Student: The target is the acyl-coenzyme A thioesterase THEM4 from Vibrio, possibly just one domain of it: MFIHTPINHQQCAVCCQPFFNSHSVIQFRVMSDGGVLGEIVATEKVQGYQGVMQGGAISALHDTAMTHCLFSRNVCAMTAQLNVRFIKPVPLHTLIQVEAHCVKSKRGLYVLQSSIFINGQCYSTAEAKFMEHRCTA

The starting design is a 93-residue minibinder: NALESVKKIVEKLEESGYYAGGAELSKNTIYMTVADKETEVYLLFIDIHIKDKGYEVDIYGPEQDEEYKKAYAEKQKELEKLLIKLLKEYLNQ

The two are predicted to dock like this:
């Protein structure tokens, strides 16, 4: 099941237009365990050091994955805290898979985790706190 | 095992001029994706559900509009033929 953005998020620079490359818009779908999965190929558009994805772009990939996990639950929220661990340099021109899960929710506060994989090997992880807000303008 | 078979399928897809990748990202389900090498646009997704005695395989495309269909429908058909062959060879499907 593909996840669609709410009306107040349809202008997002990261997930509603090509951000990681020049042609494709990242899409997310629900996994069988209730987490979400997105895939993307990063190009020189998001290069940091030679041949490697820029750390801010990696952080944006984590954030959009976790945000879509909330969208799949009909929750809109703003990022309040994002902690990213950069384990291995993420190469350009490789298919990247990012997954996200909600690990805790209470009173409009959501804690999510996400991981970036290339062929089953973990390159980066993140944990974030989100504060719920309206899905309408 | 299924993950080793998927690694071989991914290698063959990359040799054939695609971006490809796959991993078991939820219990008993391998998620594989194939994208166009020239544009990085998604062509096909493959979900492989590991069962007690075999696999349930779902092959599907991204959500599509007329512009996508004009540009990629032929590539999707060619890829699907190759993918079915590889699934038969490496996953016994």
């Amino acid at each position: 099941m593909f996840i669609h953005t709410p009306i107040n998020h349809q202008q997002c620079a990261v997930c509603c237009q090509p951000f990681f490359n020049s042609h494709s818009v990242i899409q997310f779908r629900v996994m069988s365990d209730g987490g979400v999965l997105g895939e993307i190929v990063a190009t020189e558009k998001v290069q940091g050091y030679q041949g490697v994805m820029q750390g801010g772009a990696i952080s944006a990939l984590h954030d959009t994955a976790m945000t879509h996990c909330l969208f799949s639950r009909n929750v809109c929220a703003m990022t309040a805290q994002l902690n990213v661990r950069f384990i291995k340099p993420v190469p350009l021109h490789t298919l990247i898979q990012v997954e996200a899960h909600c690990v805790k929710s209470k009173r409009g506060l959501y804690v999510l985790q996400s991981s970036i994989f290339i062929n089953g090997q973990c390159y980066s992880t993140a944990e974030a706190k989100f504060m719920e807000h309206r899905c309408t303008a | 095992n299924a993950l080793e078979s998927v690694k071989k399928i991914v290698e063959k897809l990359e040799e054939s001029g695609y971006y490809a990748g796959g991993a078991e990202l939820s219990k008993n389900t391998i998620y594989m994706t194939v994208a166009d090498k020239e544009t990085e646009v998604y062509l096909l997704f493959i979900d492989i559900h590991i069962k007690d005695k075999g696999y349930e395989v779902d092959i599907y495309g991204p959500e599509q509009d007329e512009e996508y269909k004009k540009a990629y429908a032929e590539k999707q058909k060619e890829l699907e033929k190759l993918l079915i062959k590889l699934l038969k060879e490496y996953l016994n499907q």

Where do they meet?

Tutor: The binder's strands and loops lie against target strands carrying Arg29, Met31, Leu37, Glu39, Gln97 and Phe117. Target loops add Phe2, Asn21, Ser32, Val41 and His93, among others. All the structures and outcomes here are computed, not measured.

Student: The first round swaps binder Ala23 to Leu and Phe45 to His. What happens?

Tutor: Ala23, on the first strand, grazes target Gln97, Asn119 and Gly120, while Phe45, on the third, rests against target Phe2 and Arg29. The pair scores far below the start. Leu23 meets target Gln97 and Phe117, and His45 adds a hydrogen bond to Arg29, but binder Leu25 loses target Leu37 and Gln97. Leu23 may crowd its neighbour, though the swaps aren't separated here.

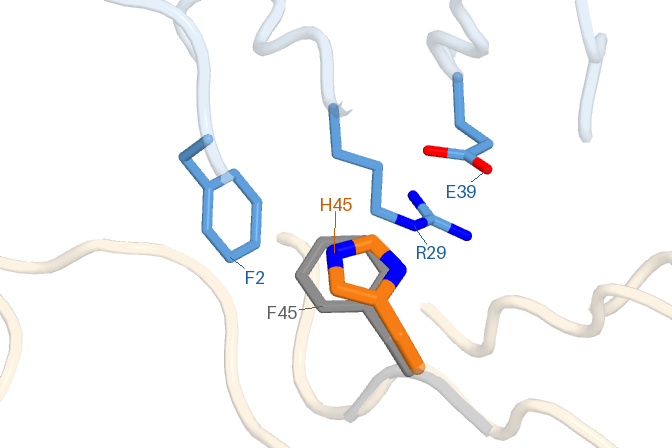
Binder Phe45 to His, with the old side chain gray, the new one orange, and target Phe2, Arg29 and Glu39 blue. Only one of the repeated predictions is pictured each time, with dashes for its possible hydrogen bonds; a bond that most other predictions lack is treated as absent in the text.

Student: What about binder Leu25 to Gln with Phe45 to Ile?

Tutor: Leu25 nestles against target Leu37, Gln97 and Phe117, and Phe45 against Phe2 and Arg29. This is predicted to be strongly deleterious. No reliable pose emerges; polar glutamine may suit that greasy patch poorly, but either swap could be responsible.

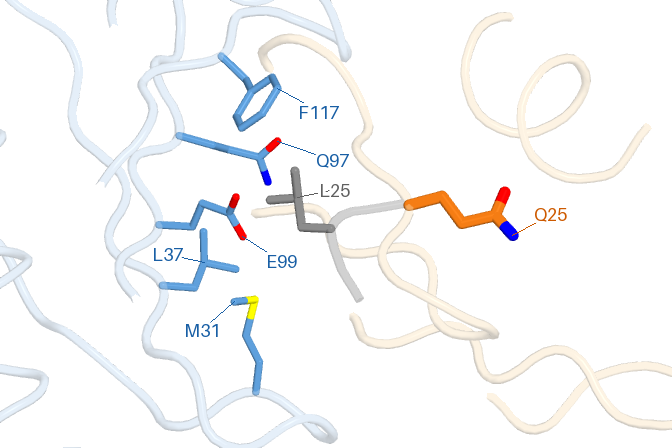
Binder Leu25 to Gln, overlaid on the earlier pose near target Leu37, Gln97 and Phe117.

Student: And binder Ala20 to Val?

Tutor: Ala20, on the first strand, only brushes target Leu95 and Asn119. Valine scores far below the start, which remains the best design so far. The variant can't be placed with confidence, perhaps because a branched side chain lacks room.

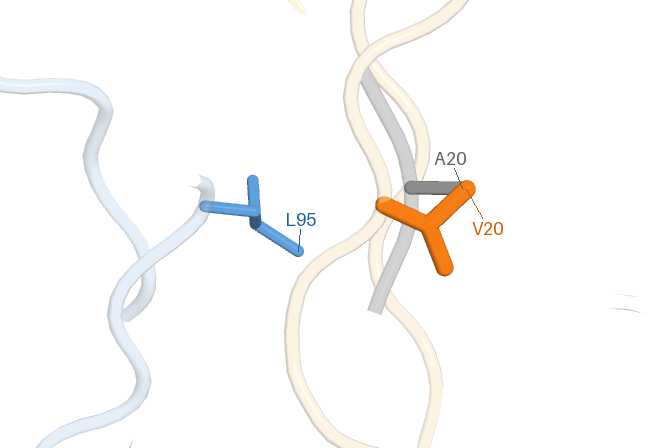
Binder Ala20 to Val, overlaid on the earlier pose beside target Leu95.

Student: Next come binder Glu40 to Thr and Tyr42 to Pro.

Tutor: Both are loop residues. Glu40 touches target Asn21, Val41 and Thr43, and its backbone bonds to Ser24. Tyr42 lies against target Gln27 and Glu39, hydrogen-bonding to their backbones. The pair is predicted to be beneficial, and both swaps carry forward. Thr40 hydrogen-bonds to target Asn21 and Ser24, Pro42 hardly reaches Glu39, and binder Phase45's ring now meets that glutamate. The new bonds or a stiffer loop could explain the gain.

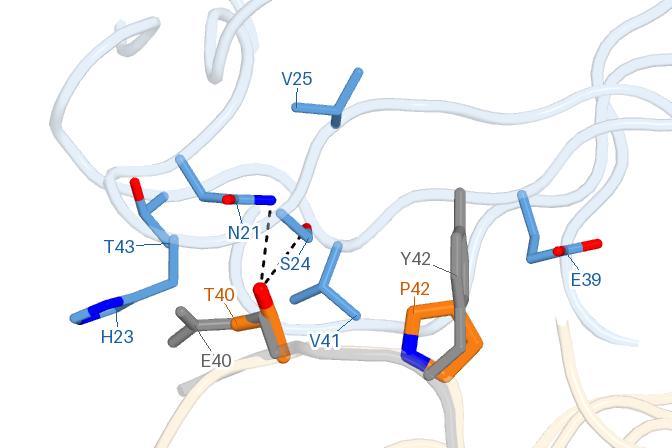
Binder Glu40 to Thr and Tyr42 to Pro, with target Asn21, Ser24, Glu39 and Val41.

Student: How does binder Glu63 to Asp fare?

Tutor: Glu63, in a loop, touches target Phe2, hydrogen-bonds to His4 and bonds through its backbone to Gln27. The swap is predicted to be neutral and isn't kept. Aspartate preserves these contacts, so the extra length seems unnecessary.

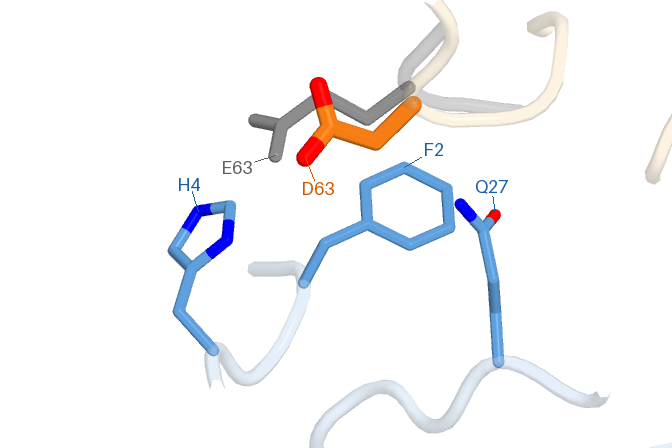
Binder Glu63 to Asp, with target Phe2, His4 and Gln27.

Student: And binder Ala23 to Glu?

Tutor: Ala23 sits lightly by target Gln97 and Gly120. Glutamate scores far below the best design so far. It reaches target Phe117 and bonds to the backbones of Asn119 and Gly120, while binder Leu25 loses target Gln97. Burying a charge or disturbing Leu25 may cost more than those bonds return.

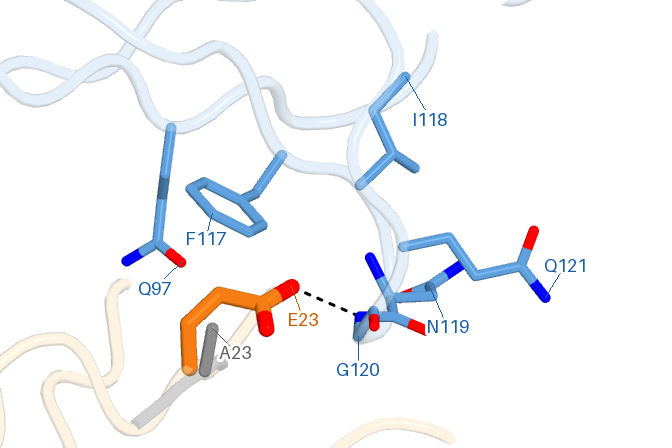
Binder Ala23 to Glu, with target Gln97, Phe117, Asn119 and Gly120.

Student: What does binder Glu63 to Asn do?

Tutor: Glu63 contacts target Phe2, His4 and Gln27, and replacing it scores about level, so it stays. Asparagine drops the His4 hydrogen bond, suggesting that neither this bond nor the charge matters much.

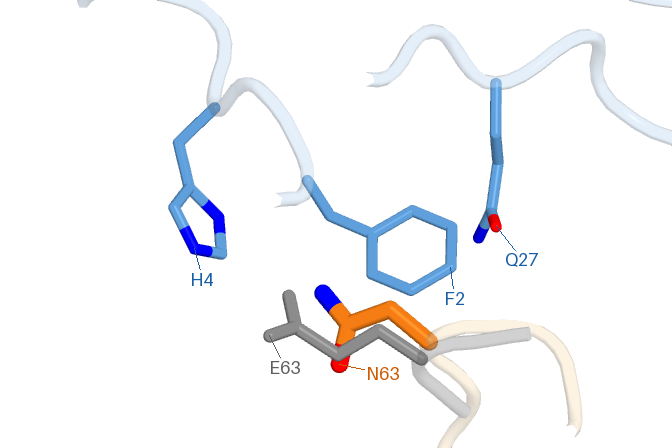
Binder Glu63 to Asn, with target Phe2, His4 and Gln27.

Student: What about binder Phe45 to His alone?

Tutor: Phe45 now lies against target Phe2, Arg29 and Glu39. Histidine scores above the best design so far and carries forward. It retains only the Arg29 contact; a smaller, polar ring may sit more comfortably by these charged residues. This casts suspicion on Leu23 in the first round, although the binder's loop has changed since.

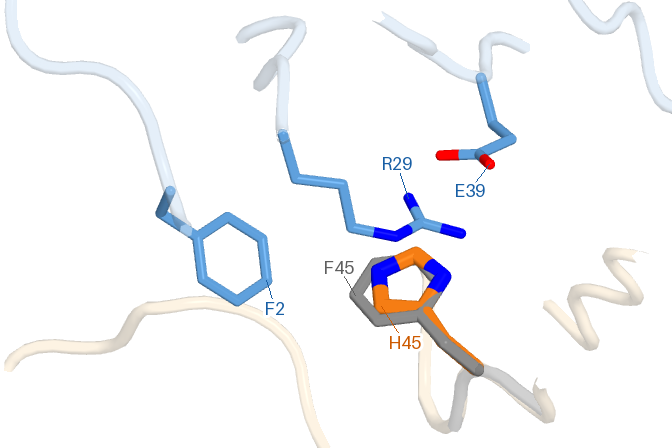
Binder Phe45 to His, with target Phe2, Arg29 and Glu39.

Student: The next round pairs binder Leu25 to Glu with Thr40 to Ser.

Tutor: Leu25 covers target Leu37, Gln97 and Phe117, while Thr40 bonds to target Asn21 and touches Val41. Together the swaps are predicted to be highly deleterious. The pose shifts, Glu25 finds no lasting partner, Ser40 keeps only target Val41, and binder Ser26 loses target Ser32 and Asp33. A charge facing the hydrophobic patch is a plausible cause, but serine may contribute.

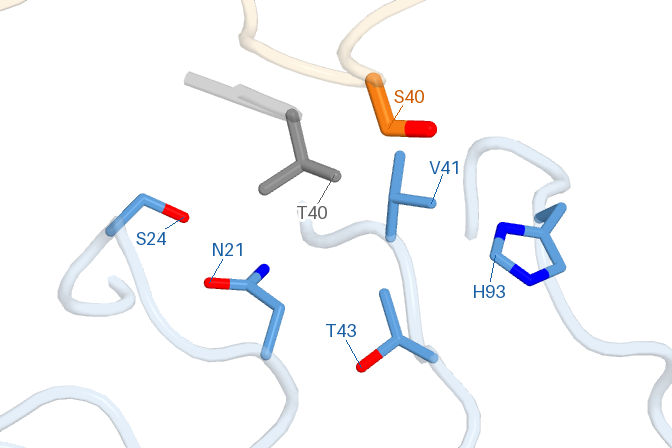
Binder Thr40 to Ser, with target Asn21, Ser24 and Val41.

Student: And binder Thr40 to Asp?

Tutor: Replacing that threonine, with its contacts to target Asn21 and Val41, scores far below keeping it. There is no dependable pose to explain why. Charge alone seems insufficient, since the start accommodates glutamate here.

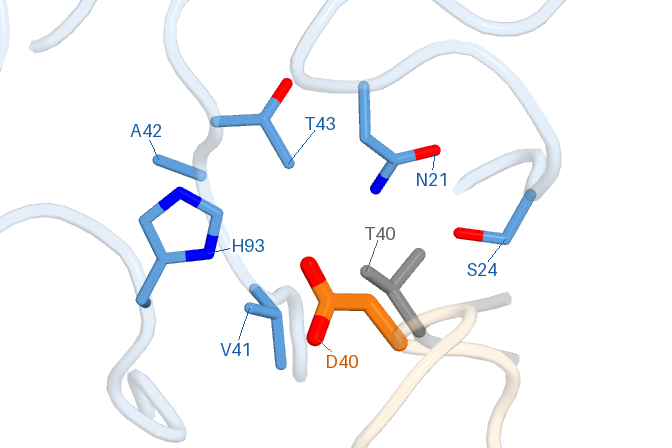
Binder Thr40 to Asp, overlaid on the earlier pose near target Asn21, Ser24 and Val41.

Student: What happens with binder Glu63 to Lys?

Tutor: Glu63 still engages target Phe2, His4 and Gln27. Reversing its charge is predicted to be neutral, and glutamate stays. Lysine trades His4 for a bond to the backbone of target Ile3, so this position appears adaptable.

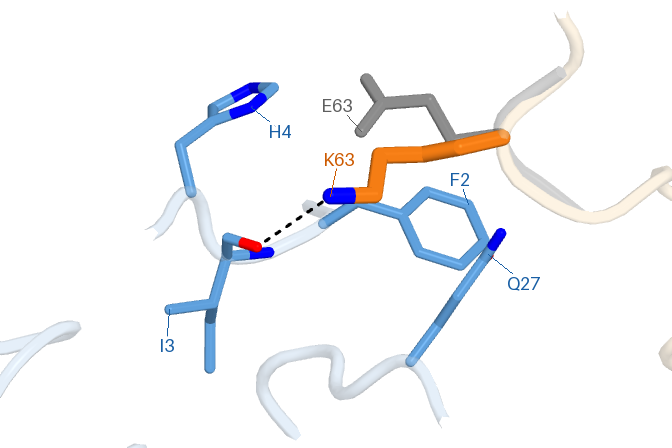
Binder Glu63 to Lys, with target Phe2, Ile3, His4 and Gln27.

Student: How about binder Tyr19 to Asn?

Tutor: Tyr19, on the first strand, leans on target Val41 and His93 and hydrogen-bonds to the latter. Asparagine scores below the best design so far. It scarcely reaches either, and the binder's nearby loop loses some contact with target His23 and Ser24. The ring's reach probably matters.

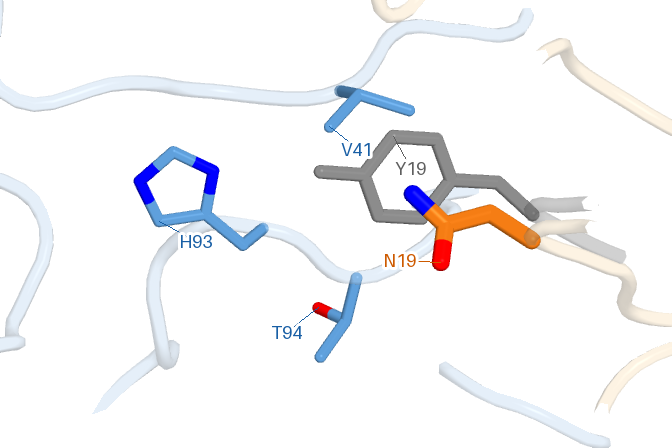
Binder Tyr19 to Asn, with target Val41, His93 and Thr94.

Student: And binder Thr39 to Ser with His45 to Tyr?

Tutor: Loop residue Thr39 touches target His23, and His45 touches target Arg29. The combination is predicted to be deleterious. Serine keeps His23, while tyrosine meets target Phe2, Arg29 and Glu39, like phenylalanine. That fits a preference for the smaller ring, though serine's share is unknown.

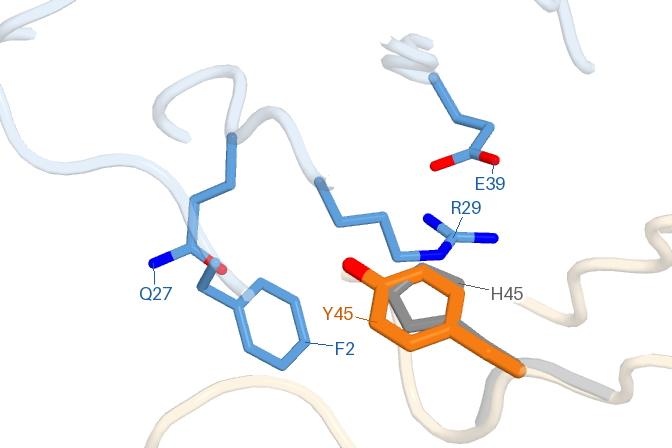
Binder His45 to Tyr, with target Phe2, Arg29 and Glu39.

Student: What does binder Ala20 to Leu give?

Tutor: Ala20 makes only glancing contact with target Leu95 and Asn119. Leucine scores far below it, with no trustworthy pose. Alongside valine, this suggests the position needs to stay small.

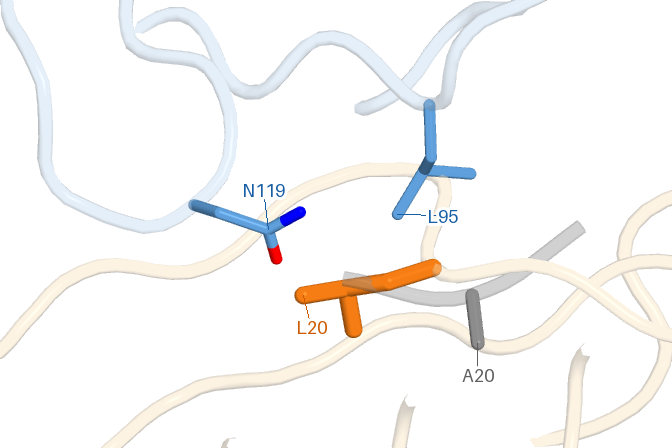
Binder Ala20 to Leu, overlaid on the earlier pose beside target Leu95 and Asn119.

Student: And binder Tyr31 to His?

Tutor: Tyr31, on the second strand, lies against target Met31 and Leu37, hydrogen-bonds to Ser32's side chain and backbone, and bonds through its own backbone to Gln97. The swap is predicted to be strongly deleterious. Histidine turns to target Arg29 and Glu39, and binder Leu25 loses target Gln97 and Phe117. The new polar bonds apparently can't replace tyrosine's fit.

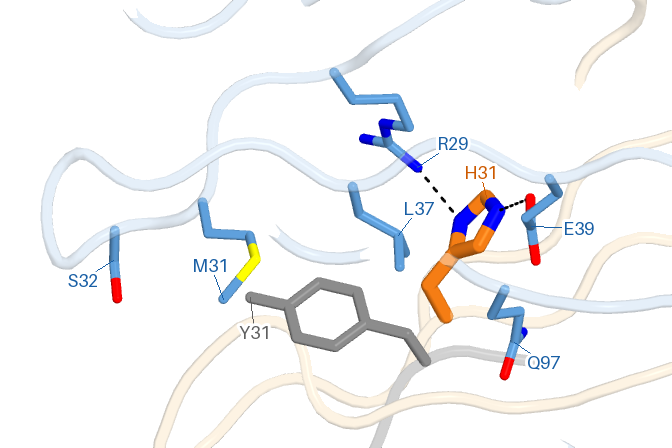
Binder Tyr31 to His, with target Arg29, Met31, Ser32, Leu37 and Glu39.

Student: What about binder Tyr31 to Met with Glu63 to Asn?

Tutor: Tyr31 engages target Met31, Ser32, Leu37 and Gln97, and Glu63 meets Phe2, His4 and Gln27. This pair scores far below the best design so far. Methionine keeps the hydrophobic contacts but loses the Ser32 bonds, and asparagine loses His4. Since Asn63 alone is neutral in an earlier round, the missing tyrosine is the likelier cause.

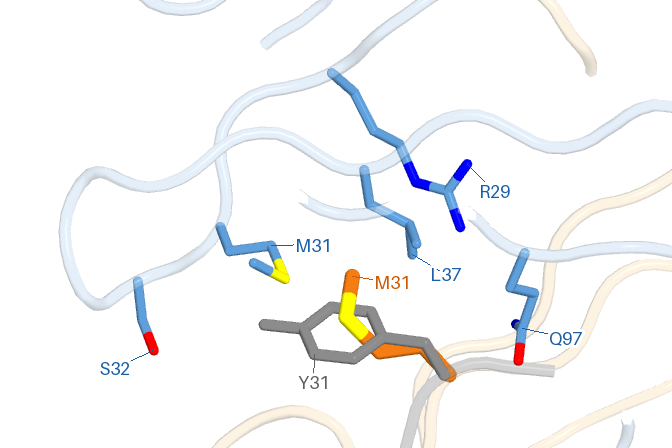
Binder Tyr31 to Met, with target Met31, Ser32, Leu37 and Gln97.

Student: Which design is best overall?

Tutor: The one carrying Glu40 to Thr, Tyr42 to Pro and Phe45 to His. It scores far above the start, with a confidently predicted interface: NALESVKKIVEKLEESGYYAGGAELSKNTIYMTVADKETTVPLLHIDIHIKDKGYEVDIYGPEQDEEYKKAYAEKQKELEKLLIKLLKEYLNQ

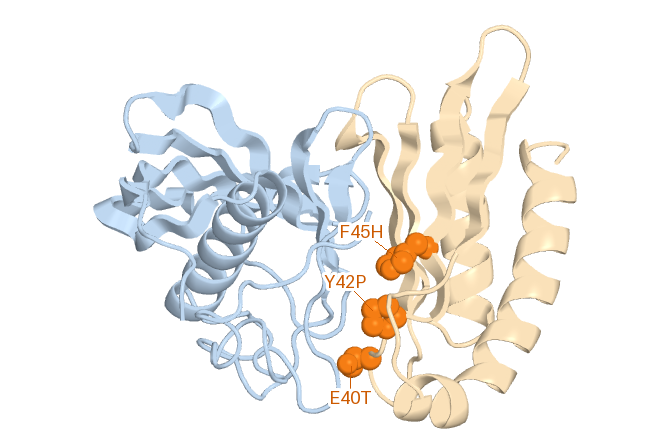
The final complex, target pale blue and binder pale orange, with side chains that differ from the start as orange spheres.

Student: So what does this target want from a binder?

Tutor: The predictions favor hydrophobic Leu25 against target Leu37 and Phe117, and tyrosines that both pack and hydrogen-bond: Tyr31 at target Met31 and Ser32, and Tyr19 at target Val41 and His93. They also favor Thr40 with Pro42 in the loop by target Asn21, and the small polar ring of His45 beside target Arg29. Binder position 63 accepts acidic, neutral polar or basic side chains. The changes to avoid on the binder are larger residues at 20 and 23, aspartate at 40, loss of either tyrosine, and probably polar residues at 25.